Shaping a minibinder against a Zn-ribbon OB-fold protein

The surface this binder covered was broad and largely hydrophobic, made of several strands, their neighbouring loops and a helix near the start of the chain. It belonged to a Zn-ribbon domain-containing OB-fold protein from an Actinomycetes bacterium. All structures and binding effects described here were computed, and none were measured.

The target sequence: MDPAAREFYRRLAEDGSLATTRCETCRRTSFPPRVRCPGCGAPQEWVELPRRGRLHAFTTQETAARFRAPAVLALTELGEAVLPGIVNAPYESLAIGQEVHVELRREPETGLTLLGFEPA

The starting binder, a helical design of 65 residues: QSAAELFQEFFKNNTPEELFELQHMLFGMDEPVDEMSEEELRERYTPEQIEALKRLSAILKAANQ

The two are predicted to dock like this:
Amino acid sequence: MDPAAREFYRRLAEDGSLATTRCETCRRTSFPPRVRCPGCGAPQEWVELPRRGRLHAFTTQETAARFRAPAVLALTELGEAVLPGIVNAPYESLAIGQEVHVELRREPETGLTLLGFEPA
Amino acid sequence: QSAAELFQEFFKNNTPEELFELQHMLFGMDEPVDEMSEEELRERYTPEQIEALKRLSAILKAANQ
Repeated sequence: MDPAAREFYRRLAEDGSLATTRCETCRRTSFPPRVRCPGCGAPQEWVELPRRGRLHAFTTQETAARFRAPAVLALTELGEAVLPGIVNAPYESLAIGQEVHVELRREPETGLTLLGFEPA
Repeated sequence: QSAAELFQEFFKNNTPEELFELQHMLFGMDEPVDEMSEEELRERYTPEQIEALKRLSAILKAANQ
């Protein structure tokens, strides 16, 4: 596994930290996190993402029982990054630009910490 | 084409459960998928996985530019 990916999941699981990488030179934030800046190749630093953001896109498809229902697949804007995740709300209640906040969850079967979102 | 349009189109061919698996695969790659050769990709992934990884990569690229 890529070192940046390992660190992302480690921070999420162990520290409750939602972080990604930002270029030390051009200052652009990357998602997914990478060791080197995708634009200029320079080293990157870890930066915390805000826990409140806005719904950027969502699908009409609600997901299955692995996730707490109701669950809708979405892209959410958190500061300068847009991340995929699960929004726990009925599809019919959601709107583009709606405020959401991060709710980290541990999946019991795998021990993984999942990136969830709740309406504000 | 916007990230939102690419995201909606992704689910015409992929299930919600696949998103989690594809994200884990994408994050775990040693190189960005668009920097790997087709030969290298085919050694590690099925054709269906390659297409899905490229679509997810495109979504994230469009959303984060």

In each round, a script made one or more swaps in the best design so far, called the template.

The first round put leucine in place of the binder's Phe11, tyrosine in place of Phe27 and lysine in place of Asn64. Carrying these, the binder was predicted to attach far less firmly. Phe11 had rested on the target's Thr59 and Leu73, Phe27 on its Phe8, Tyr9 and Phe31 to Pro33, and Asn64 on its Phe31 and Val82. The variant could not be placed reliably, and no one swap could be blamed.

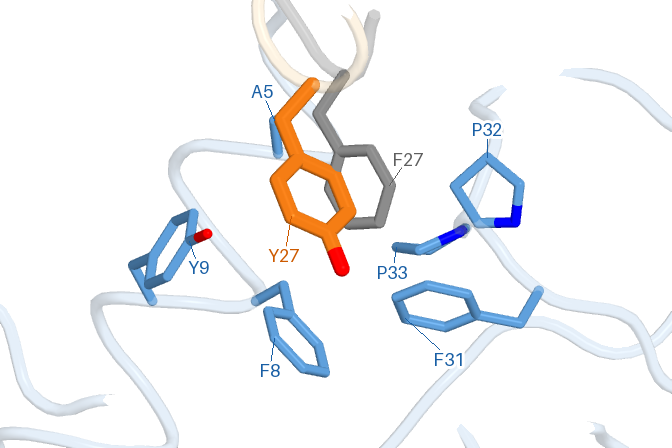
Tyrosine in place of Phe27 near the target's Phe8, Tyr9 and Phe31, with the old side chain gray, the new one orange and target residues blue. Each close-up shows one of several predicted models, with close polar atoms joined by dashes; some don't hold up in repeat predictions, and the text doesn't count them.

Proline in place of the binder's Asn64 weakened predicted affinity. Asparagine had hydrogen-bonded to the backbone of the target's Val82. The new pose was uncertain, but proline cannot donate such a bond and may also have disturbed the end of the fourth helix.

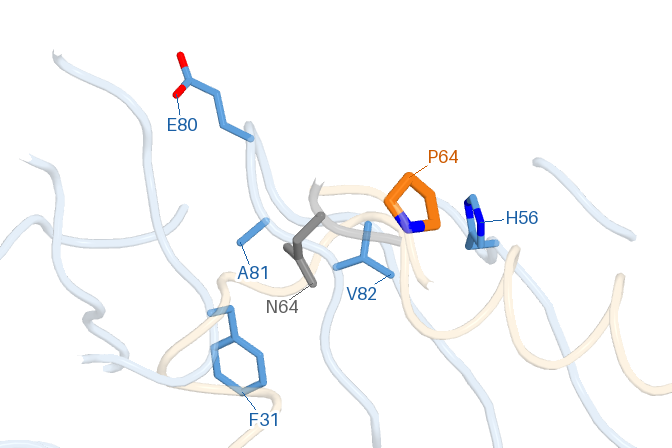
Proline in place of Asn64, laid onto the earlier pose beside the target's Phe31 and Val82.

Introduced into the template, isoleucine in place of Ala63 produced a loss in modelled binding. The alanine had sat against the target's Val82. No dependable pose emerged, though a branched side chain may simply have been too bulky there.

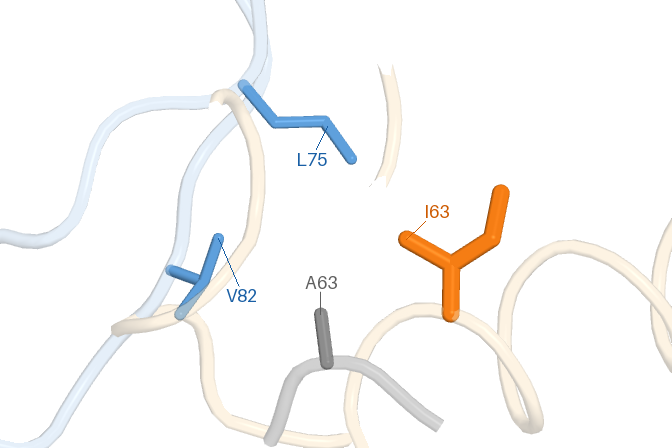
Isoleucine in place of Ala63, laid onto the earlier pose beside the target's Leu75 and Val82.

With tyrosine in place of Phe7, the binder was expected to hold less firmly. This first-helix ring had lain across the target's Phe58, Leu73, Ala74 and Leu75. A hydroxyl is costly to bury without a partner, which might explain the result, although the variant's position was unresolved.

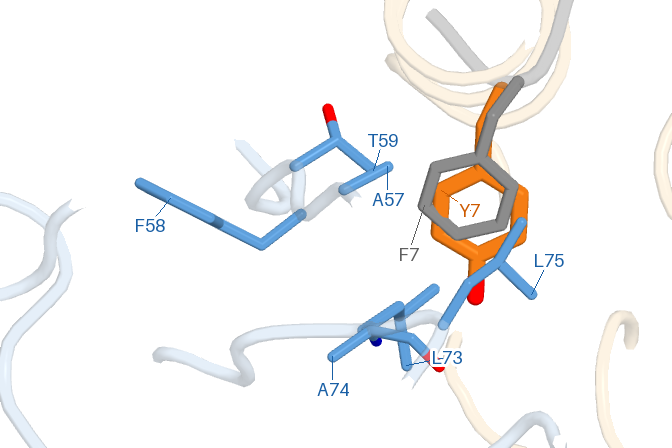
Tyrosine in place of Phe7 near the target's Phe58, Leu73, Ala74 and Leu75.

Arginine in place of the binder's Asn64 also lowered predicted affinity, again without a trustworthy pose. Arginine can donate hydrogen bonds, so the site probably needed asparagine's short reach to the backbone of the target's Val82 as well as its donor chemistry.

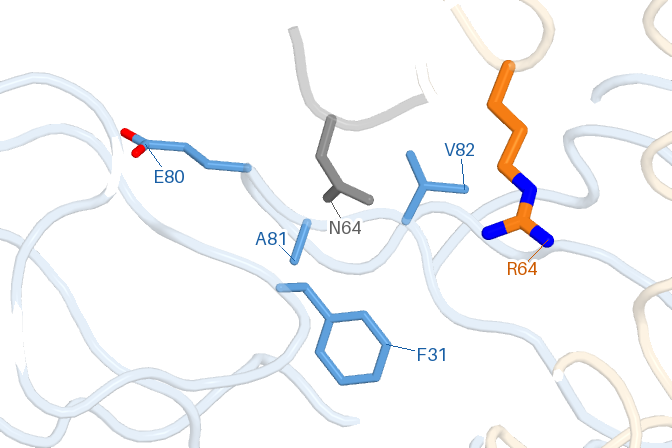
Arginine in place of Asn64, laid onto the earlier pose beside the target's Phe31 and Val82.

Placed in the template, lysine in place of Leu60 brought a large loss in computed binding. From the fourth helix, leucine had leaned on the target's Pro32 and Pro84. The variant found no convincing position, and those nonpolar rings would presumably have offered little to a charged amine.

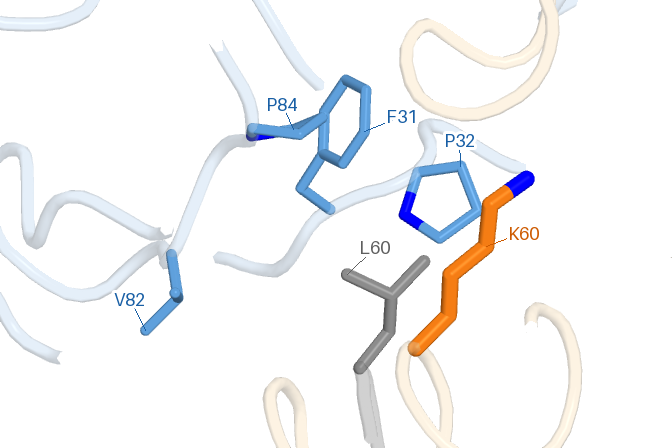
Lysine in place of Leu60 near the target's Phe31, Pro32 and Pro84.

Carrying glutamate in place of Asp30, the binder was predicted to attach about as firmly as before. This loop residue had grazed the target's Asp2, and the longer acid merely brushed Met1 as well. The template stayed unchanged.

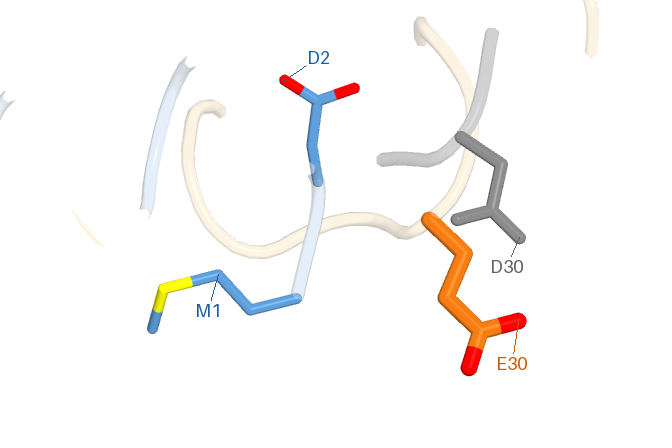
Glutamate in place of Asp30 near the target's Met1 and Asp2.

Serine in place of the binder's Gly28 improved predicted affinity, giving a new template. Glycine had made a backbone hydrogen bond with the target's Asp2, whereas serine only skimmed Met1, so the local contacts did not explain the gain. Elsewhere, the binder's Phe7 reached the target's Thr59, Pro16 reached Ala71, and Glu17 bonded to the backbone of Ala65. The loop change may have let the helices settle better.

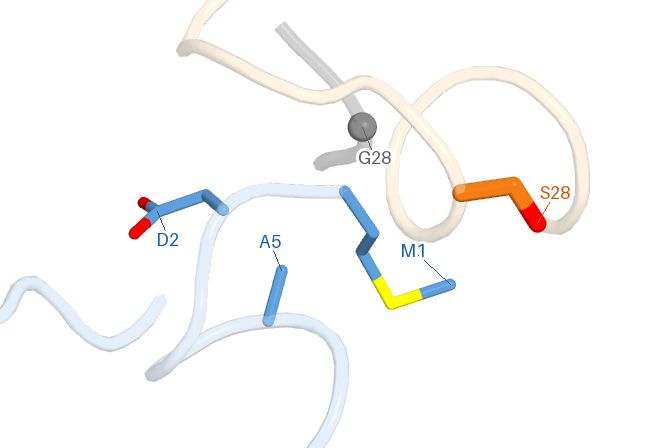
Serine in place of Gly28 near the target's Met1, Asp2 and Ala5.

Added to that template, valine in place of Pro16 produced a large gain in modelled binding and was carried forward. At the start of the second helix, proline had touched the target's Phe67, Ala71, Leu73 and Ile86. Valine kept all but Ala71 and added a backbone hydrogen bond to the target's Gln61. It probably helped by staying hydrophobic while supplying the backbone NH that proline lacks, even though a few contacts elsewhere were lost.

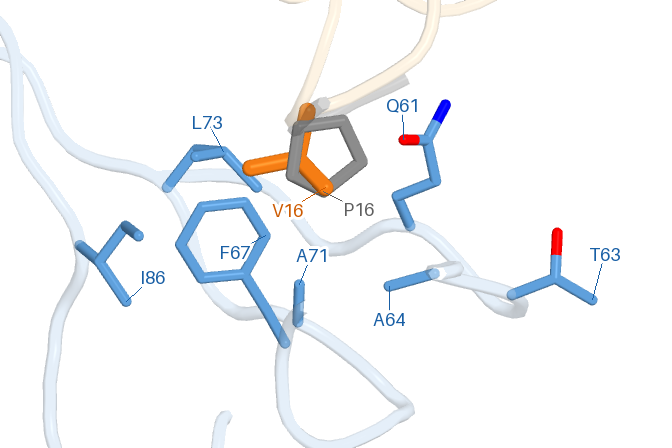
Valine in place of Pro16 among the target's Gln61, Phe67, Leu73 and Ile86.

With proline in place of Phe27, the binder was expected to attach much less firmly. The ring had filled a patch formed by the target's Ala5, Phe8, Tyr9, Phe31, Pro32 and Pro33, while proline hardly reached Ala4. The binder's Gln23 moved onto the target's Tyr9, but this polar residue was apparently a poor substitute on so greasy a surface.

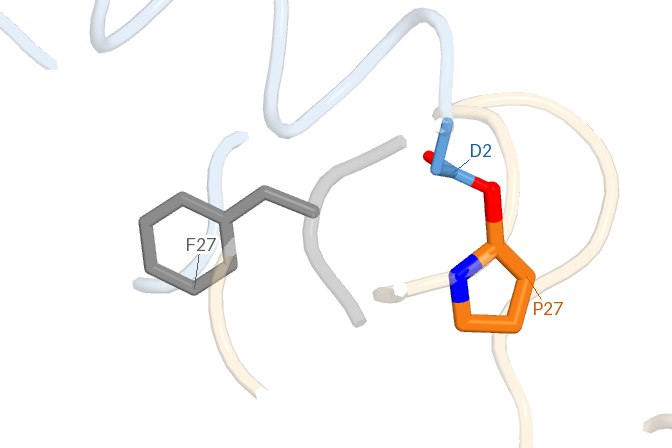
Proline in place of Phe27 near the target's Asp2, with the old binder laid onto the new pose.

The next round put proline in place of the binder's Val16, glycine in place of Gln23 and leucine in place of Phe27, which together sharply weakened predicted affinity. Pro16 gave up valine's contacts and met only the target's Ala64, Gly23 made no lasting contact, and Leu27 just grazed the target's Tyr9. Two hydrophobic anchors were lost at once, so their shares could not be separated.

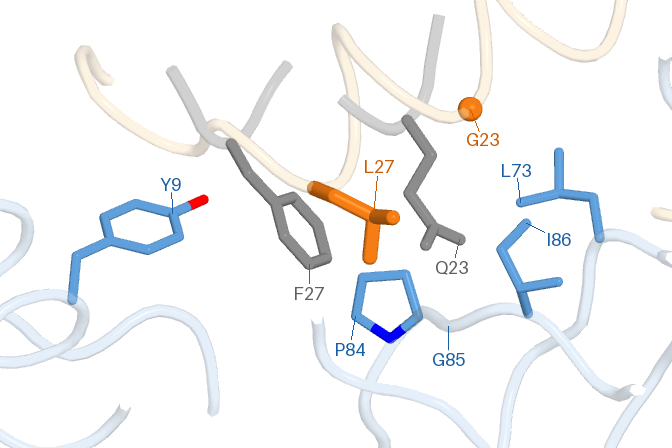
Leucine in place of Phe27 and glycine in place of Gln23 near the target's Tyr9 and Pro84, with the old binder laid onto the new pose.

Introduced into the template, leucine in place of Phe7 caused a drop in computed binding. It still touched the target's Thr59, Leu73 and Leu75 but missed Ala74. Taken with the tyrosine round, this suggested a site suited to a broad ring with no polar tip.

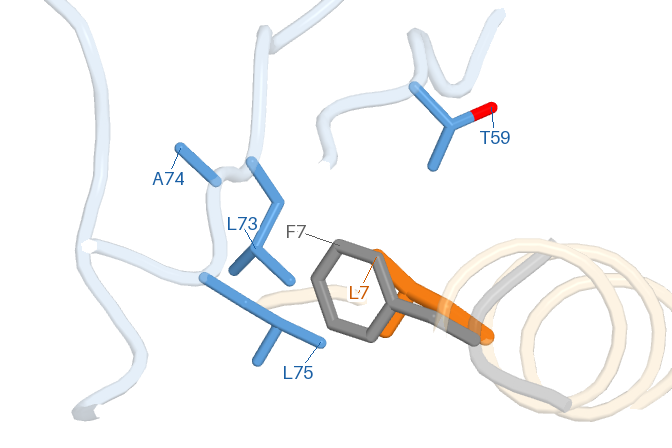
Leucine in place of Phe7 against the target's Thr59, Leu73, Ala74 and Leu75.

Carrying proline in place of Glu17, the binder was predicted to hold less firmly. Glutamate had lain along the target's loop from Ala65 to Phe67, hydrogen-bonding to the backbone of Ala65 and Arg66. Proline made only a backbone bond to the target's Gln61, and the binder's Val16 slipped off Phe67 and Leu73. The acid had probably helped pin this end of the helix.

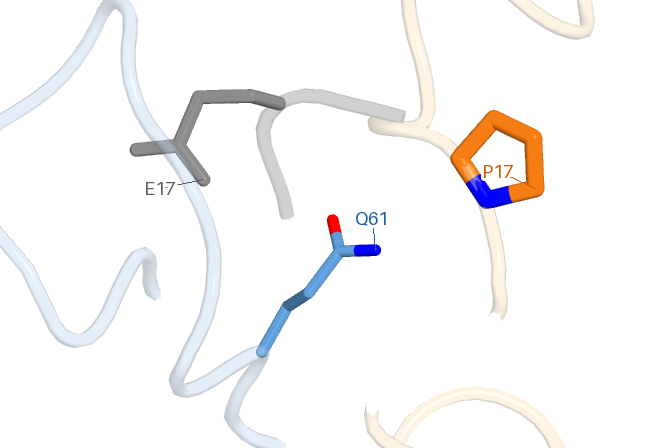
Proline in place of Glu17 near the target's Gln61, with the old binder laid onto the new pose.

Asparagine in place of the binder's Thr15, methionine in place of His24 and phenylalanine in place of Asp30 together reduced predicted affinity. Asn15 bonded to the target's Thr63, and Phe30 took up the patch around its Phe8, Tyr9 and Phe31. However, Met24 lost histidine's hold on the target's Tyr9 and Leu112, the pose shifted, and the binder's Val16 left Phe67 and Leu73. The new contacts seemingly did not repay those losses.

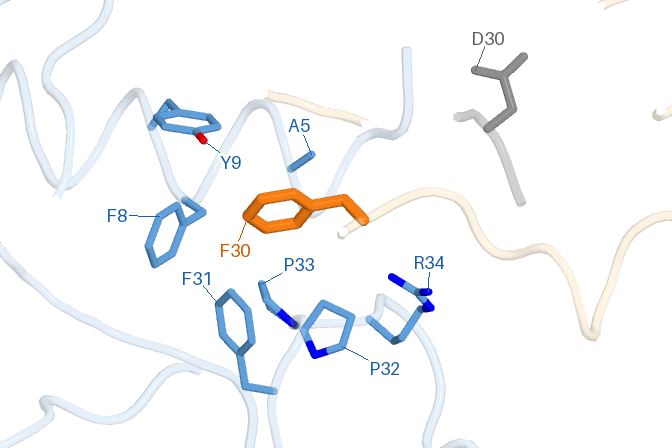
Phenylalanine in place of Asp30 near the target's Phe8, Tyr9, Phe31 and Arg34, with the old binder laid onto the new pose.

Put into the template, lysine in place of Met29 produced a large loss in modelled binding. Methionine had only brushed the target's Asp2, and lysine made a backbone hydrogen bond to its Arg34. These contacts did not account for the drop, though a positive charge near that arginine may have been unwelcome.

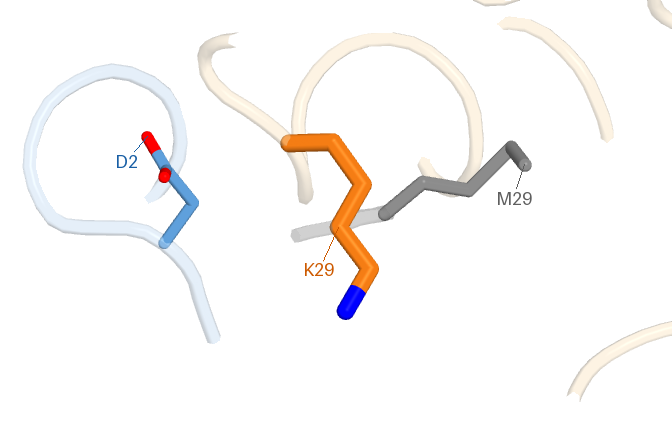
Lysine in place of Met29 near the target's Asp2.

With glutamine in place of Glu17, histidine in place of Phe20 and arginine in place of Glu21, the binder was expected to attach far less firmly. Gln17 lost its grip on the target's Ala65 to Phe67 loop, and Arg21 forfeited a salt bridge with the target's Arg66. His20 kept the target's Leu114 but let go of Gly85 and Ile86. Lost charge pairing and thinner hydrophobic packing could both have contributed.

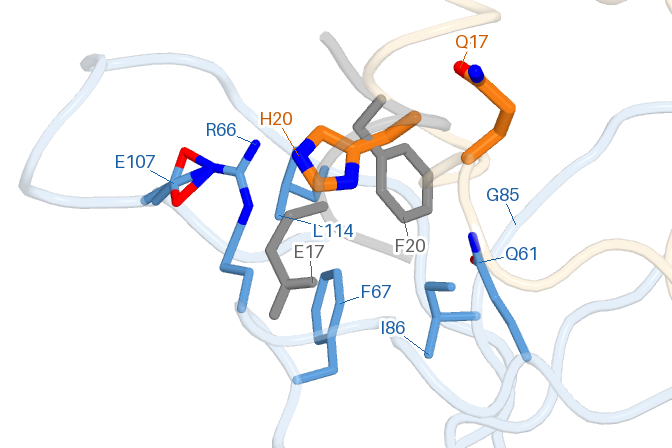
Histidine in place of Phe20 and glutamine in place of Glu17 near the target's Arg66, Phe67, Ile86 and Leu114.

Phenylalanine in place of the binder's Leu60 left predicted affinity about where it was, and the template kept its leucine. The ring stayed on the target's Phe31 and traded Pro32 for Pro84. Set beside the lysine round, this suggested that nonpolar character mattered more here than exact shape.

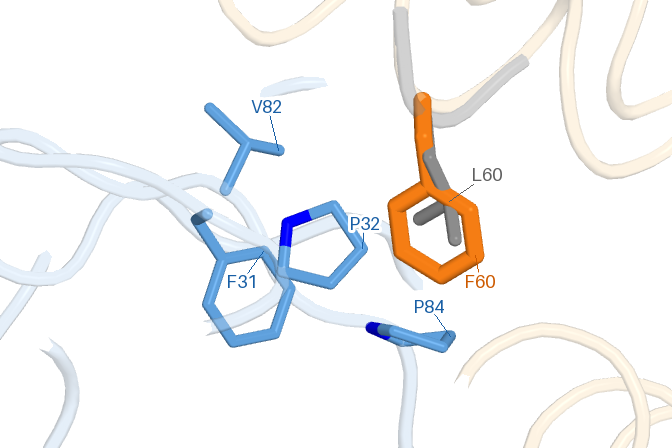
Phenylalanine in place of Leu60 near the target's Phe31, Pro32 and Pro84.

Introduced together into the template, methionine in place of Gln23, proline in place of Phe27 and lysine in place of Glu31 produced a gain in computed binding and were kept. Pro27 again vacated the aromatic patch, but Met23 now pressed on the target's Tyr9, Phe31 and Pro84, where glutamine had made only glancing contact. The binder's position 31 had no lasting contact before or after. Val16 lost its bond to the target's Gln61, while Phe11 picked up Gln61 and Phe20 gained Phe67 and Leu73. Since the proline alone had been so costly, its companions evidently compensated. Methionine looked the likelier cause, but was never tested alone.

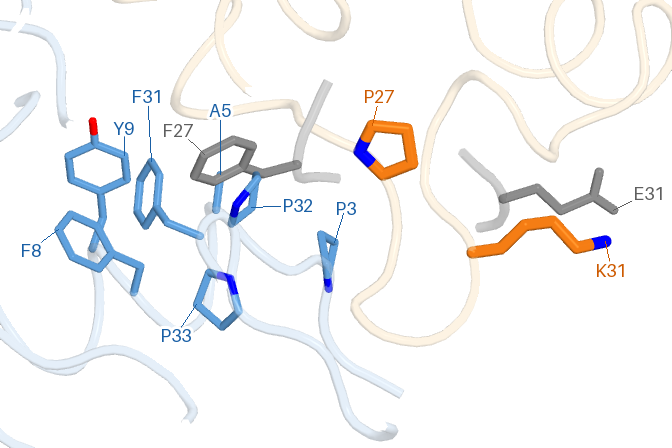
Proline in place of Phe27 and lysine in place of Glu31 near the target's Phe8, Tyr9 and Phe31.

That design was the best overall, with a confidently modelled interface and far stronger predicted binding than the start. It carried Val16, Met23, Pro27, Ser28 and Lys31.

Its sequence: QSAAELFQEFFKNNTVEELFELMHMLPSMDKPVDEMSEEELRERYTPEQIEALKRLSAILKAANQ

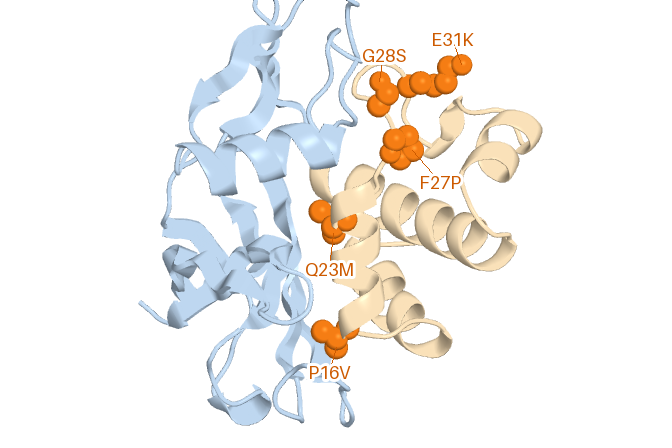
The whole final complex, with the target pale blue, the binder pale orange and side chains that differ from the start as orange spheres.

The predictions favored hydrophobic cover around the target's Leu73, supplied by the binder's Phe7, Phe11, Val16 and Phe20. Phenylalanine was preferred to tyrosine or leucine at position 7, and valine to proline at 16. They also favored a nonpolar side chain on the target's Tyr9 and Phe31, from either Phe27 or, in the best design, Met23. In that design the binder's Met29 also nestled among the target's Pro33, Val35 and Trp46, with serine preferred to glycine just before it.

On the binder's fourth helix, the models favored leucine or phenylalanine at 60, a small alanine at 63, and asparagine at 64 to bond with the backbone of the target's Val82. Its acids Glu17 and Glu21 suited the target's loop around Arg66, and His24 suited Tyr9 and Leu112, though only Glu17 was tested alone. The predictions counted against lysine at 29 or 60, proline at 17 or 64, arginine at 64, extra bulk at 63, and removing Phe27 with nothing hydrophobic to take over its patch.